# Nanobody variants against a WYL domain-containing protein

The target was a WYL domain-containing protein from Bacillales, possibly a single domain of it.

Target sequence: MNGLLKRSLESGEILEMIYLSNKNQLSQRKIKVVDISSNTFRAYCFTRRQPRIFRISNVLSIGPERKKFWEGAAG

The site lay mostly on β-strands, where V34, Y44, P51 and I53 offered nonpolar surface among the basic side chains of R42, R48, R49, R52 and R55. The binder was a 116-residue nanobody, numbered here sequentially rather than by an antibody scheme. All structures and binding effects below were computed, and none was measured.

Starting nanobody: QLQLVESGGGLVQAGGSLRLSCTASGSAFMMGWFRQGPGKEREFVAVIFVGYGKTYYVDSVKGRFTISRDNAKNTLYLQMNSLKSEDTAVYYCAAAEGIDSDLGYWGKGTRVTVSS

Backbone model:
Amino acid sequence: MNGLLKRSLESGEILEMIYLSNKNQLSQRKIKVVDISSNTFRAYCFTRRQPRIFRISNVLSIGPERKKFWEGAAG
Amino acid sequence: QLQLVESGGGLVQAGGSLRLSCTASGSAFMMGWFRQGPGKEREFVAVIFVGYGKTYYVDSVKGRFTISRDNAKNTLYLQMNSLKSEDTAVYYCAAAEGIDSDLGYWGKGTRVTVSS
Repeated sequence: MNGLLKRSLESGEILEMIYLSNKNQLSQRKIKVVDISSNTFRAYCFTRRQPRIFRISNVLSIGPERKKFWEGAAG
Repeated sequence: QLQLVESGGGLVQAGGSLRLSCTASGSAFMMGWFRQGPGKEREFVAVIFVGYGKTYYVDSVKGRFTISRDNAKNTLYLQMNSLKSEDTAVYYCAAAEGIDSDLGYWGKGTRVTVSS
């Protein structure tokens, strides 16, 4: 996780994450990391169109923004 | 209850400058500026994260606007230089009082009008 946060901070790479807040609210977010501390990080959240401070321990999953693939197999 | 009061708005010619202020009644973990132009949605302008003083800006204002904070006075500033007509908006101060929170406190706004 720290390596992904660092890469976003340094390159501006957008990350997608699943986040569980201290109020037990689950959300999926696209973010750009602005700063990293030992227990928290600061980011701009494109999903909510505002900045926020996130707790590292509350991140359930995180990775690079994925491109959408067109059409599924068939059905 | 955190209260935010903006000031410093006014009428200015294109190319001019204004400095906005926002006084907070207490401490916040982050503070920022948003704006709402005529017929538009409110949009993010700039934020400062209290502590390290890290800042972040929307691309359209980078190099022209500077956000800063006086921690002793709980006062947020936005120095706006090289103003353009598209910067005309009501500017809102916003704050989050705690970590792991969205911005929850908003001022009433201060109007900025940039004339050509």

Each design was made from the template, meaning the best design so far. From here on, residues are the nanobody's unless marked as the target's.

## 1. F29→I + F49→L + Y56→F

F29 grazed target I53, F49 lay against target V34, R42, P51 and I53, and Y56 covered target K32, V34 and Y44. For this variant, predicted binding strength shrank sharply, and no reliable complex emerged. Losing the F49 ring or the Y56 hydroxyl may have mattered, but the effects could not be separated.

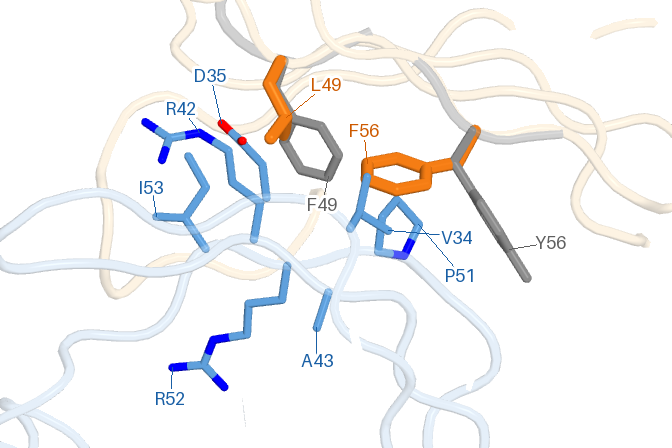
F49→L and Y56→F overlaid on the template's pose, with old side chains gray, new ones orange and target residues, including V34, R42, P51 and I53, blue. Only one of the repeated predictions is pictured each time, with dashes for its possible hydrogen bonds; the text follows the consensus of the predictions, so the two can differ.

## 2. Y52→E

Y52 only brushed target D35 and S37. When the substitution was modeled, the complex was greatly stabilized, and this design became the template. The contacts did not explain the gain, since E52 sat near the like charge of target D35. Perhaps an acid suited the generally basic surface.

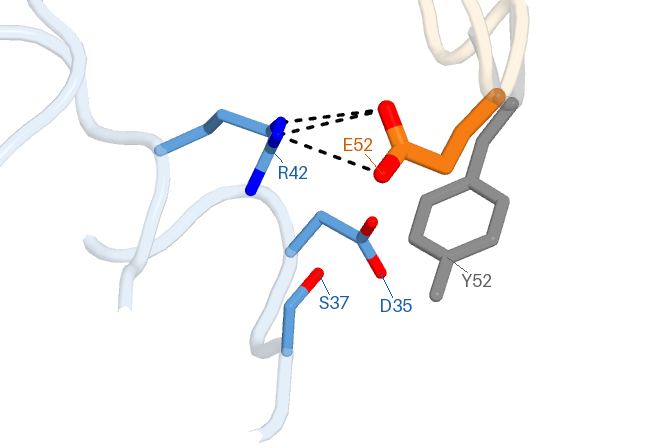
Y52→E beside target D35, S37 and R42.

## 3. D100→T

D100 hydrogen-bonded to target Y19 and the target N22 backbone, formed a salt bridge with target R52, and paired backbones with target I53. Judged against the template, threonine conferred greatly diminished predicted binding. No pose could be trusted, probably because a neutral, branched side chain could not sustain the carboxylate's network.

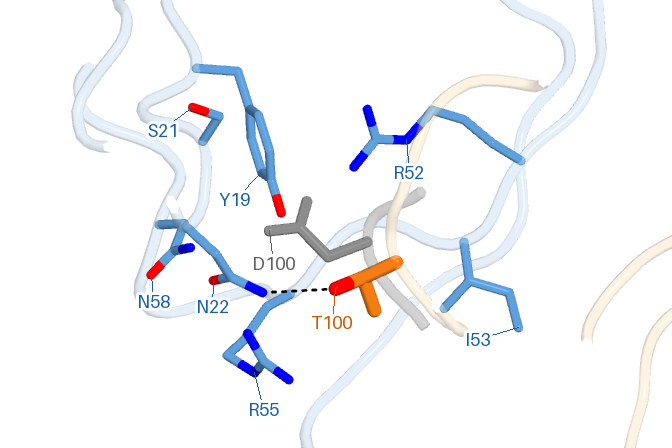
D100→T among target Y19, N22, R52 and I53.

## 4. Y56→G

The Y56 ring rested on target K32, V34 and Y44. Computed affinity following the substitution turned out far lower. Glycine made no lasting contact, and new salt bridges from K54 to target D35 and from D102 to target R29 apparently could not repay the lost packing.

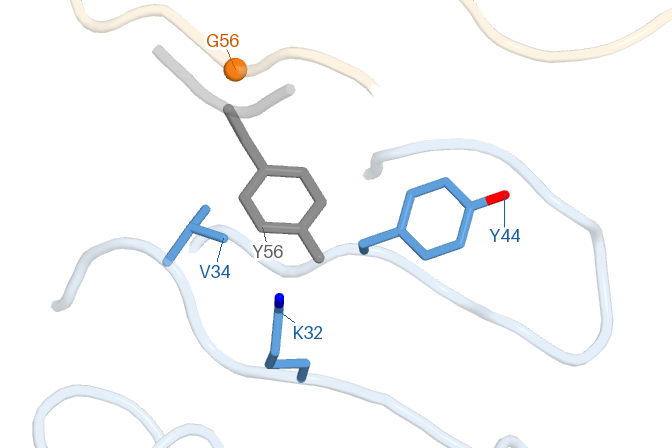
Y56→G facing target K32, V34 and Y44.

## 5. E52→Y + S101→P + L103→G

E52 lay near target D35, and S101 skimmed target R52 and I53. L103 leaned on target Q50 and P51, with a backbone hydrogen bond to the former. Predicted binding strength fell steeply, leaving no dependable pose. Undoing the favorable glutamate was one likely cost, and proline and glycine may also have disturbed the loop carrying D100.

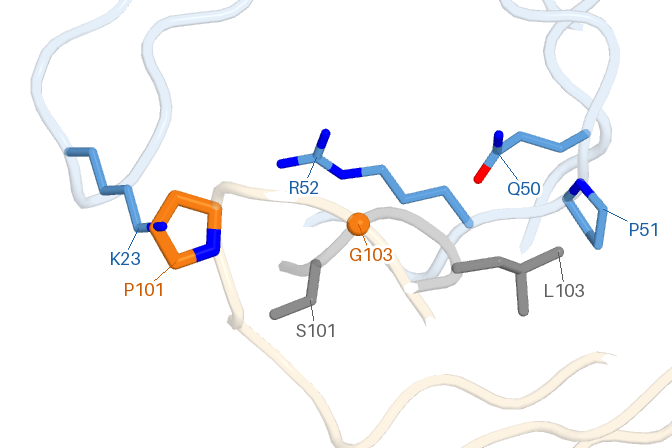
S101→P and L103→G overlaid on the template's pose near target Q50, P51 and R52.

## 6. F29→L + V47→G + D102→L

F29 lightly touched target I53, V47 met target P51, and D102 formed salt bridges with target R48 and R52. When these substitutions were modeled, the complex was severely destabilized and its geometry became uncertain. Lost charge pairing and a gap beside target P51 were both plausible causes.

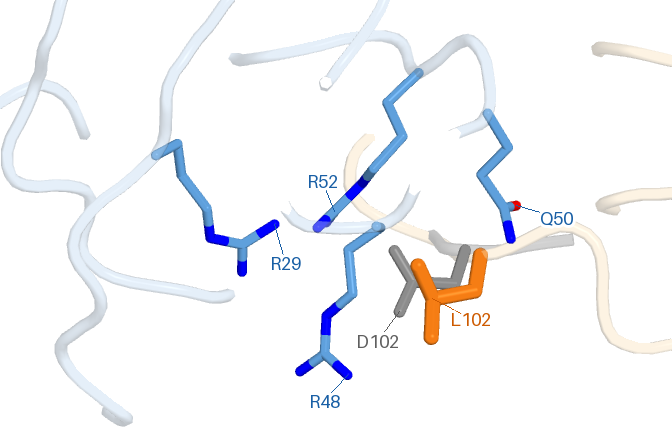
D102→L with target R29, R48, Q50 and R52.

## 7. V50→I + G51→S + L103→F

V50 and G51 had no persistent target contact, while L103 lay against target Q50 and P51. Judged against the template, the combination conferred improved predicted binding, and all three substitutions were carried forward. F103 kept the leucine's contacts, I50 and S51 stayed off the target, and E52 now packed against target R42. The loop around E52 may have settled differently, though no single substitution could be credited.

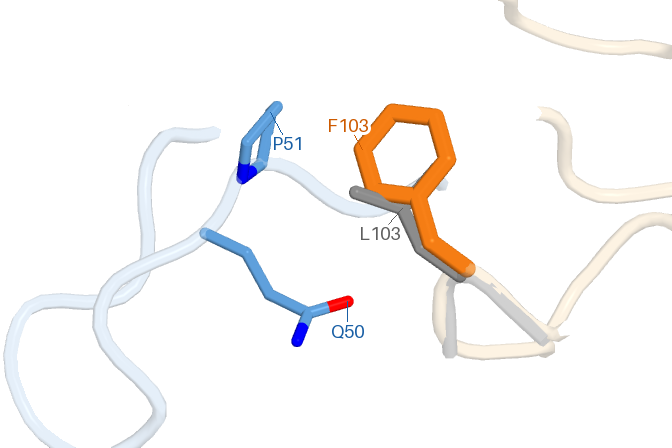
L103→F against target Q50 and P51.

## 8. Y56→R + D100→L + D102→Q

Y56 covered target V34 and Y44, D100 bonded to target Y19, N22 and R52, and D102 paired with target R48 and R52. Predicted affinity turned out much lower, with no credible pose. Removing two acids while adding an arginine presumably clashed with the site's positive charge.

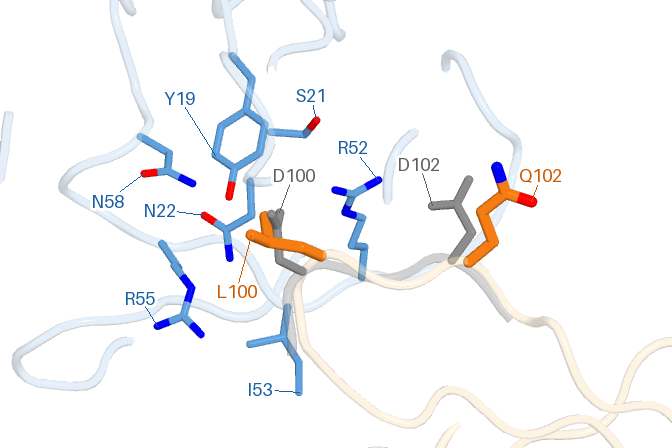
D100→L and D102→Q overlaid on the template's pose near target Y19, N22 and R52.

## 9. I99→T

I99 sat against target I53 and R55. For the threonine variant, computed binding strength shrank. T99 only grazed target I53, F54 and R55. F49 also lost its packing with target P51, D100 its backbone bond to target I53, and D102 its packing with target Q50. This suggested that isoleucine's nonpolar bulk helped seat the wider interface.

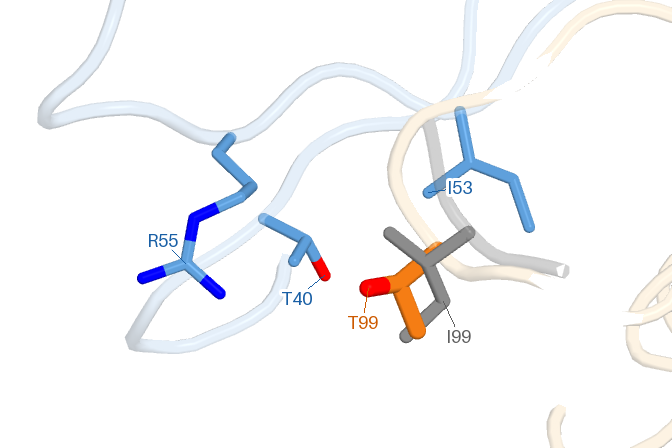
I99→T beside target T40, I53 and R55.

## 10. V47→S + D100→R + F103→L

V47 touched target P51, D100 held its network around target Y19 and R52, and F103 rested on target Q50 and P51. The modeled complex was strongly destabilized, and the nanobody could not be placed reliably. An arginine facing target R52 was the likeliest offender, although it was not tested alone.

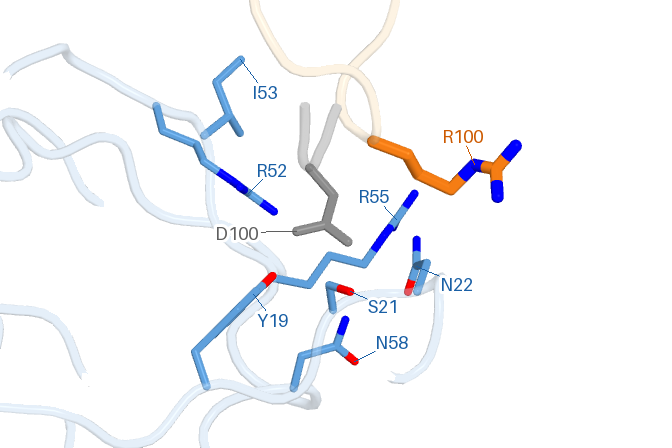
D100→R overlaid on the template's pose among target Y19, N22, R52 and R55.

## 11. F29→V + S101→M + F103→I

F29 brushed target I53, S101 skimmed target R52 and I53, and F103 contacted target Q50 and P51. Against the template, these substitutions improved predicted binding, and the design became the new template.

V29 now packed against target I53, and I99 also reached target T40. M101 made only glancing contact with target R52, while I103 kept its packing and backbone bond with target Q50 but left target P51. The smaller valine may have fitted more snugly, but its share was not isolated.

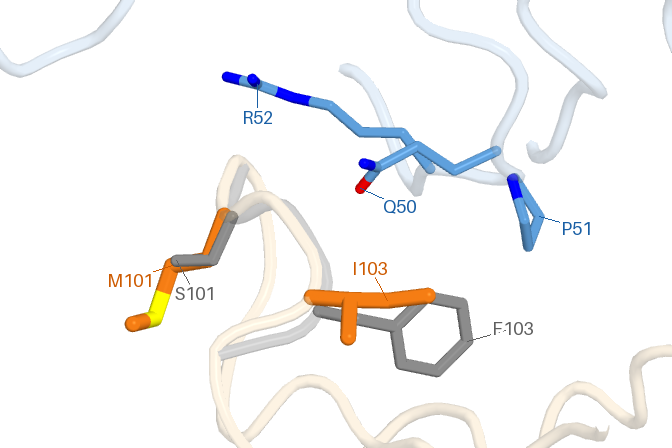
F103→I and S101→M near target Q50, P51 and R52.

## 12. F49→I + E52→R + I99→V

F49 lay on target V34, R42, P51 and I53, and I99 on target T40, I53 and R55. E52, still near target D35, by now formed a salt bridge with target R42. Computed affinity turned out far lower, without a trustworthy pose. Charge reversal probably set R52 of the nanobody against target R42, and the two smaller side chains may have loosened the packing.

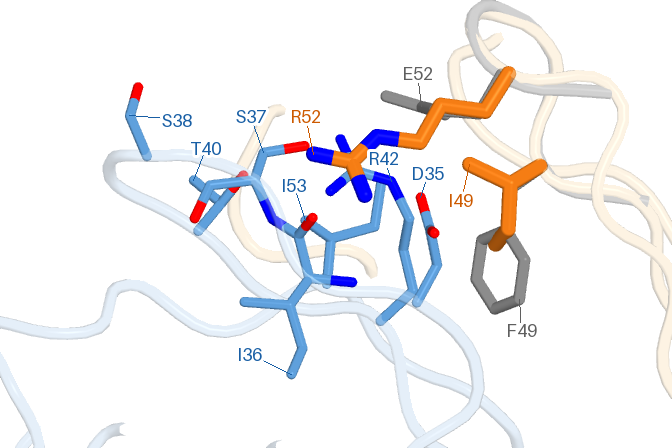
F49→I and E52→R overlaid on the template's pose near target D35, R42 and I53.

## 13. D100→T

In the updated template, D100 still bonded to target Y19, N22, R52 and I53, and it also touched target S21. For the threonine variant, predicted binding strength again shrank drastically, with no convincing pose. The gains made since design 3 evidently had not made the carboxylate dispensable.

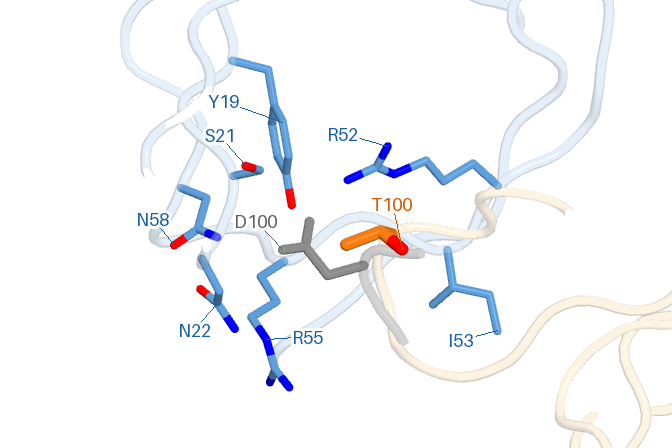
D100→T overlaid on the template's pose among target Y19, S21, N22 and R52.

## 14. I99→L + D100→S + I103→V

I99 contacted target T40, I53 and R55, D100 linked target Y19, N22 and R52, and I103 lay along target Q50. When the set was modeled, the complex was heavily destabilized and had no well-defined arrangement. Serine, like threonine, could not supply a salt bridge, which may have sufficed whatever the two conservative substitutions did.

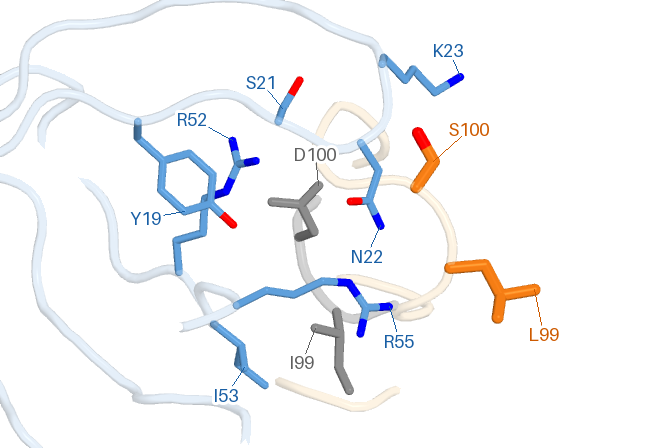
D100→S and I99→L overlaid on the template's pose near target Y19, R52, I53 and R55.

## 15. Y56→L + I99→V + D100→K

Y56 covered target K32, V34 and Y44, I99 met target T40, I53 and R55, and D100 paired with target R52. Judged against the template, the combination conferred much poorer predicted binding, and no reliable pose was found. Lysine probably repelled target R52, perhaps compounded by reduced packing at the other two positions.

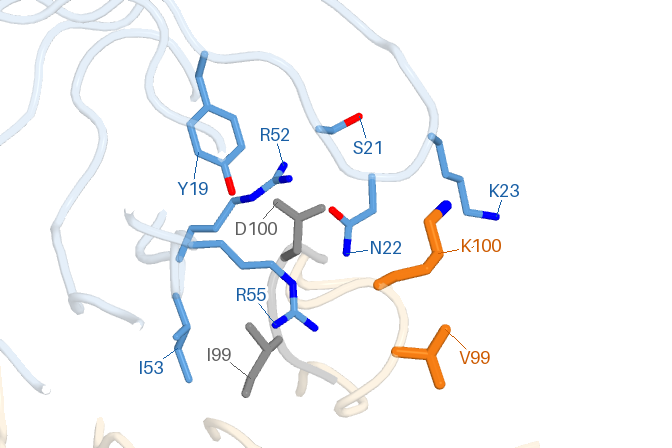
D100→K and I99→V overlaid on the template's pose beside target Y19, R52, I53 and R55.

## 16. M30→Q + F49→L + T55→D

M30 lay against target P51 and R52, F49 against target V34, R42, P51 and I53, and T55 just reached target V34. Predicted affinity following these substitutions turned out far lower.

Q30 only skimmed target R42, P51 and R52, L49 lost target V34 and P51, and D55 grazed target R42. V29 no longer packed against target I53, and E52 let go of target R42, although K54 gained a salt bridge with target D35. Thinner nonpolar cover around target P51 seemed a likely cause, but the blame could not be apportioned.

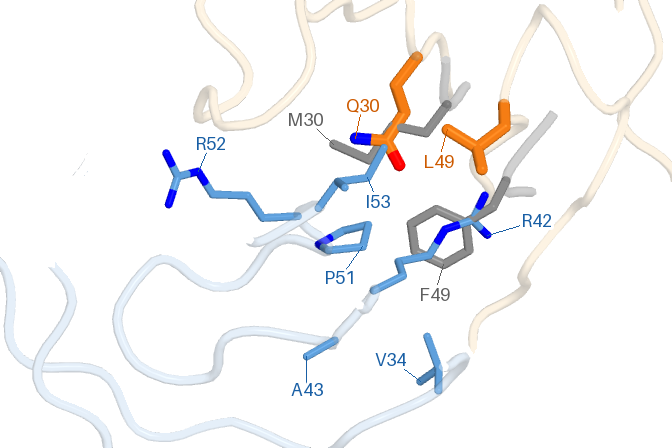
F49→L and M30→Q with target V34, R42, P51, R52 and I53.

## The best design and what the target wants

Design 11 was the best overall, with far better predicted binding than the start and a confidently modeled interface. It carried F29→V + V50→I + G51→S + Y52→E + S101→M + L103→I.

Final nanobody: QLQLVESGGGLVQAGGSLRLSCTASGSAVMMGWFRQGPGKEREFVAVIFISEGKTYYVDSVKGRFTISRDNAKNTLYLQMNSLKSEDTAVYYCAAAEGIDMDIGYWGKGTRVTVSS

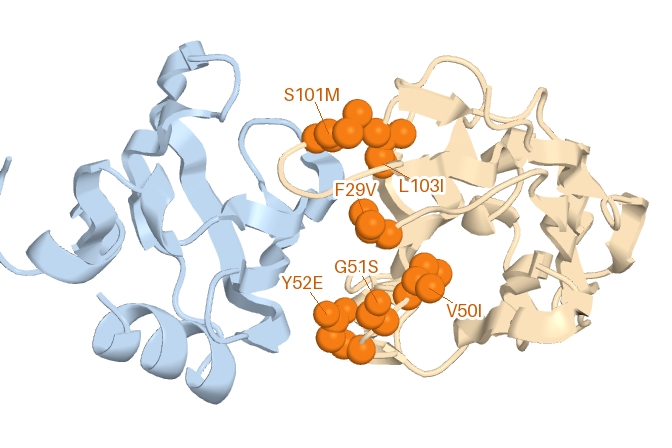
The whole final complex, with the target pale blue, the nanobody pale orange and side chains that differ from the start as orange spheres.

The predictions favored acids facing the target's arginines. The clearest case was D100, which tied together target Y19, N22, R52 and I53. Glutamate was strongly preferred to tyrosine at position 52 and ultimately paired with target R42. D102 bridged target R48 and R52, and E41 paired with target R49, though neither was tested alone.

They also favored substantial nonpolar contact, with Y56 over target V34 and Y44 and I99 against target I53, each supported by a single substitution. M30, V47 and F49 surrounded target P51, but evidence for them came only from combined changes. Leucine, phenylalanine and isoleucine at position 103 could each maintain contact with target Q50. By these predictions, a binder should avoid replacing D100, bringing positive charge toward the target's arginines, or putting tiny or polar side chains where Y56 and I99 packed.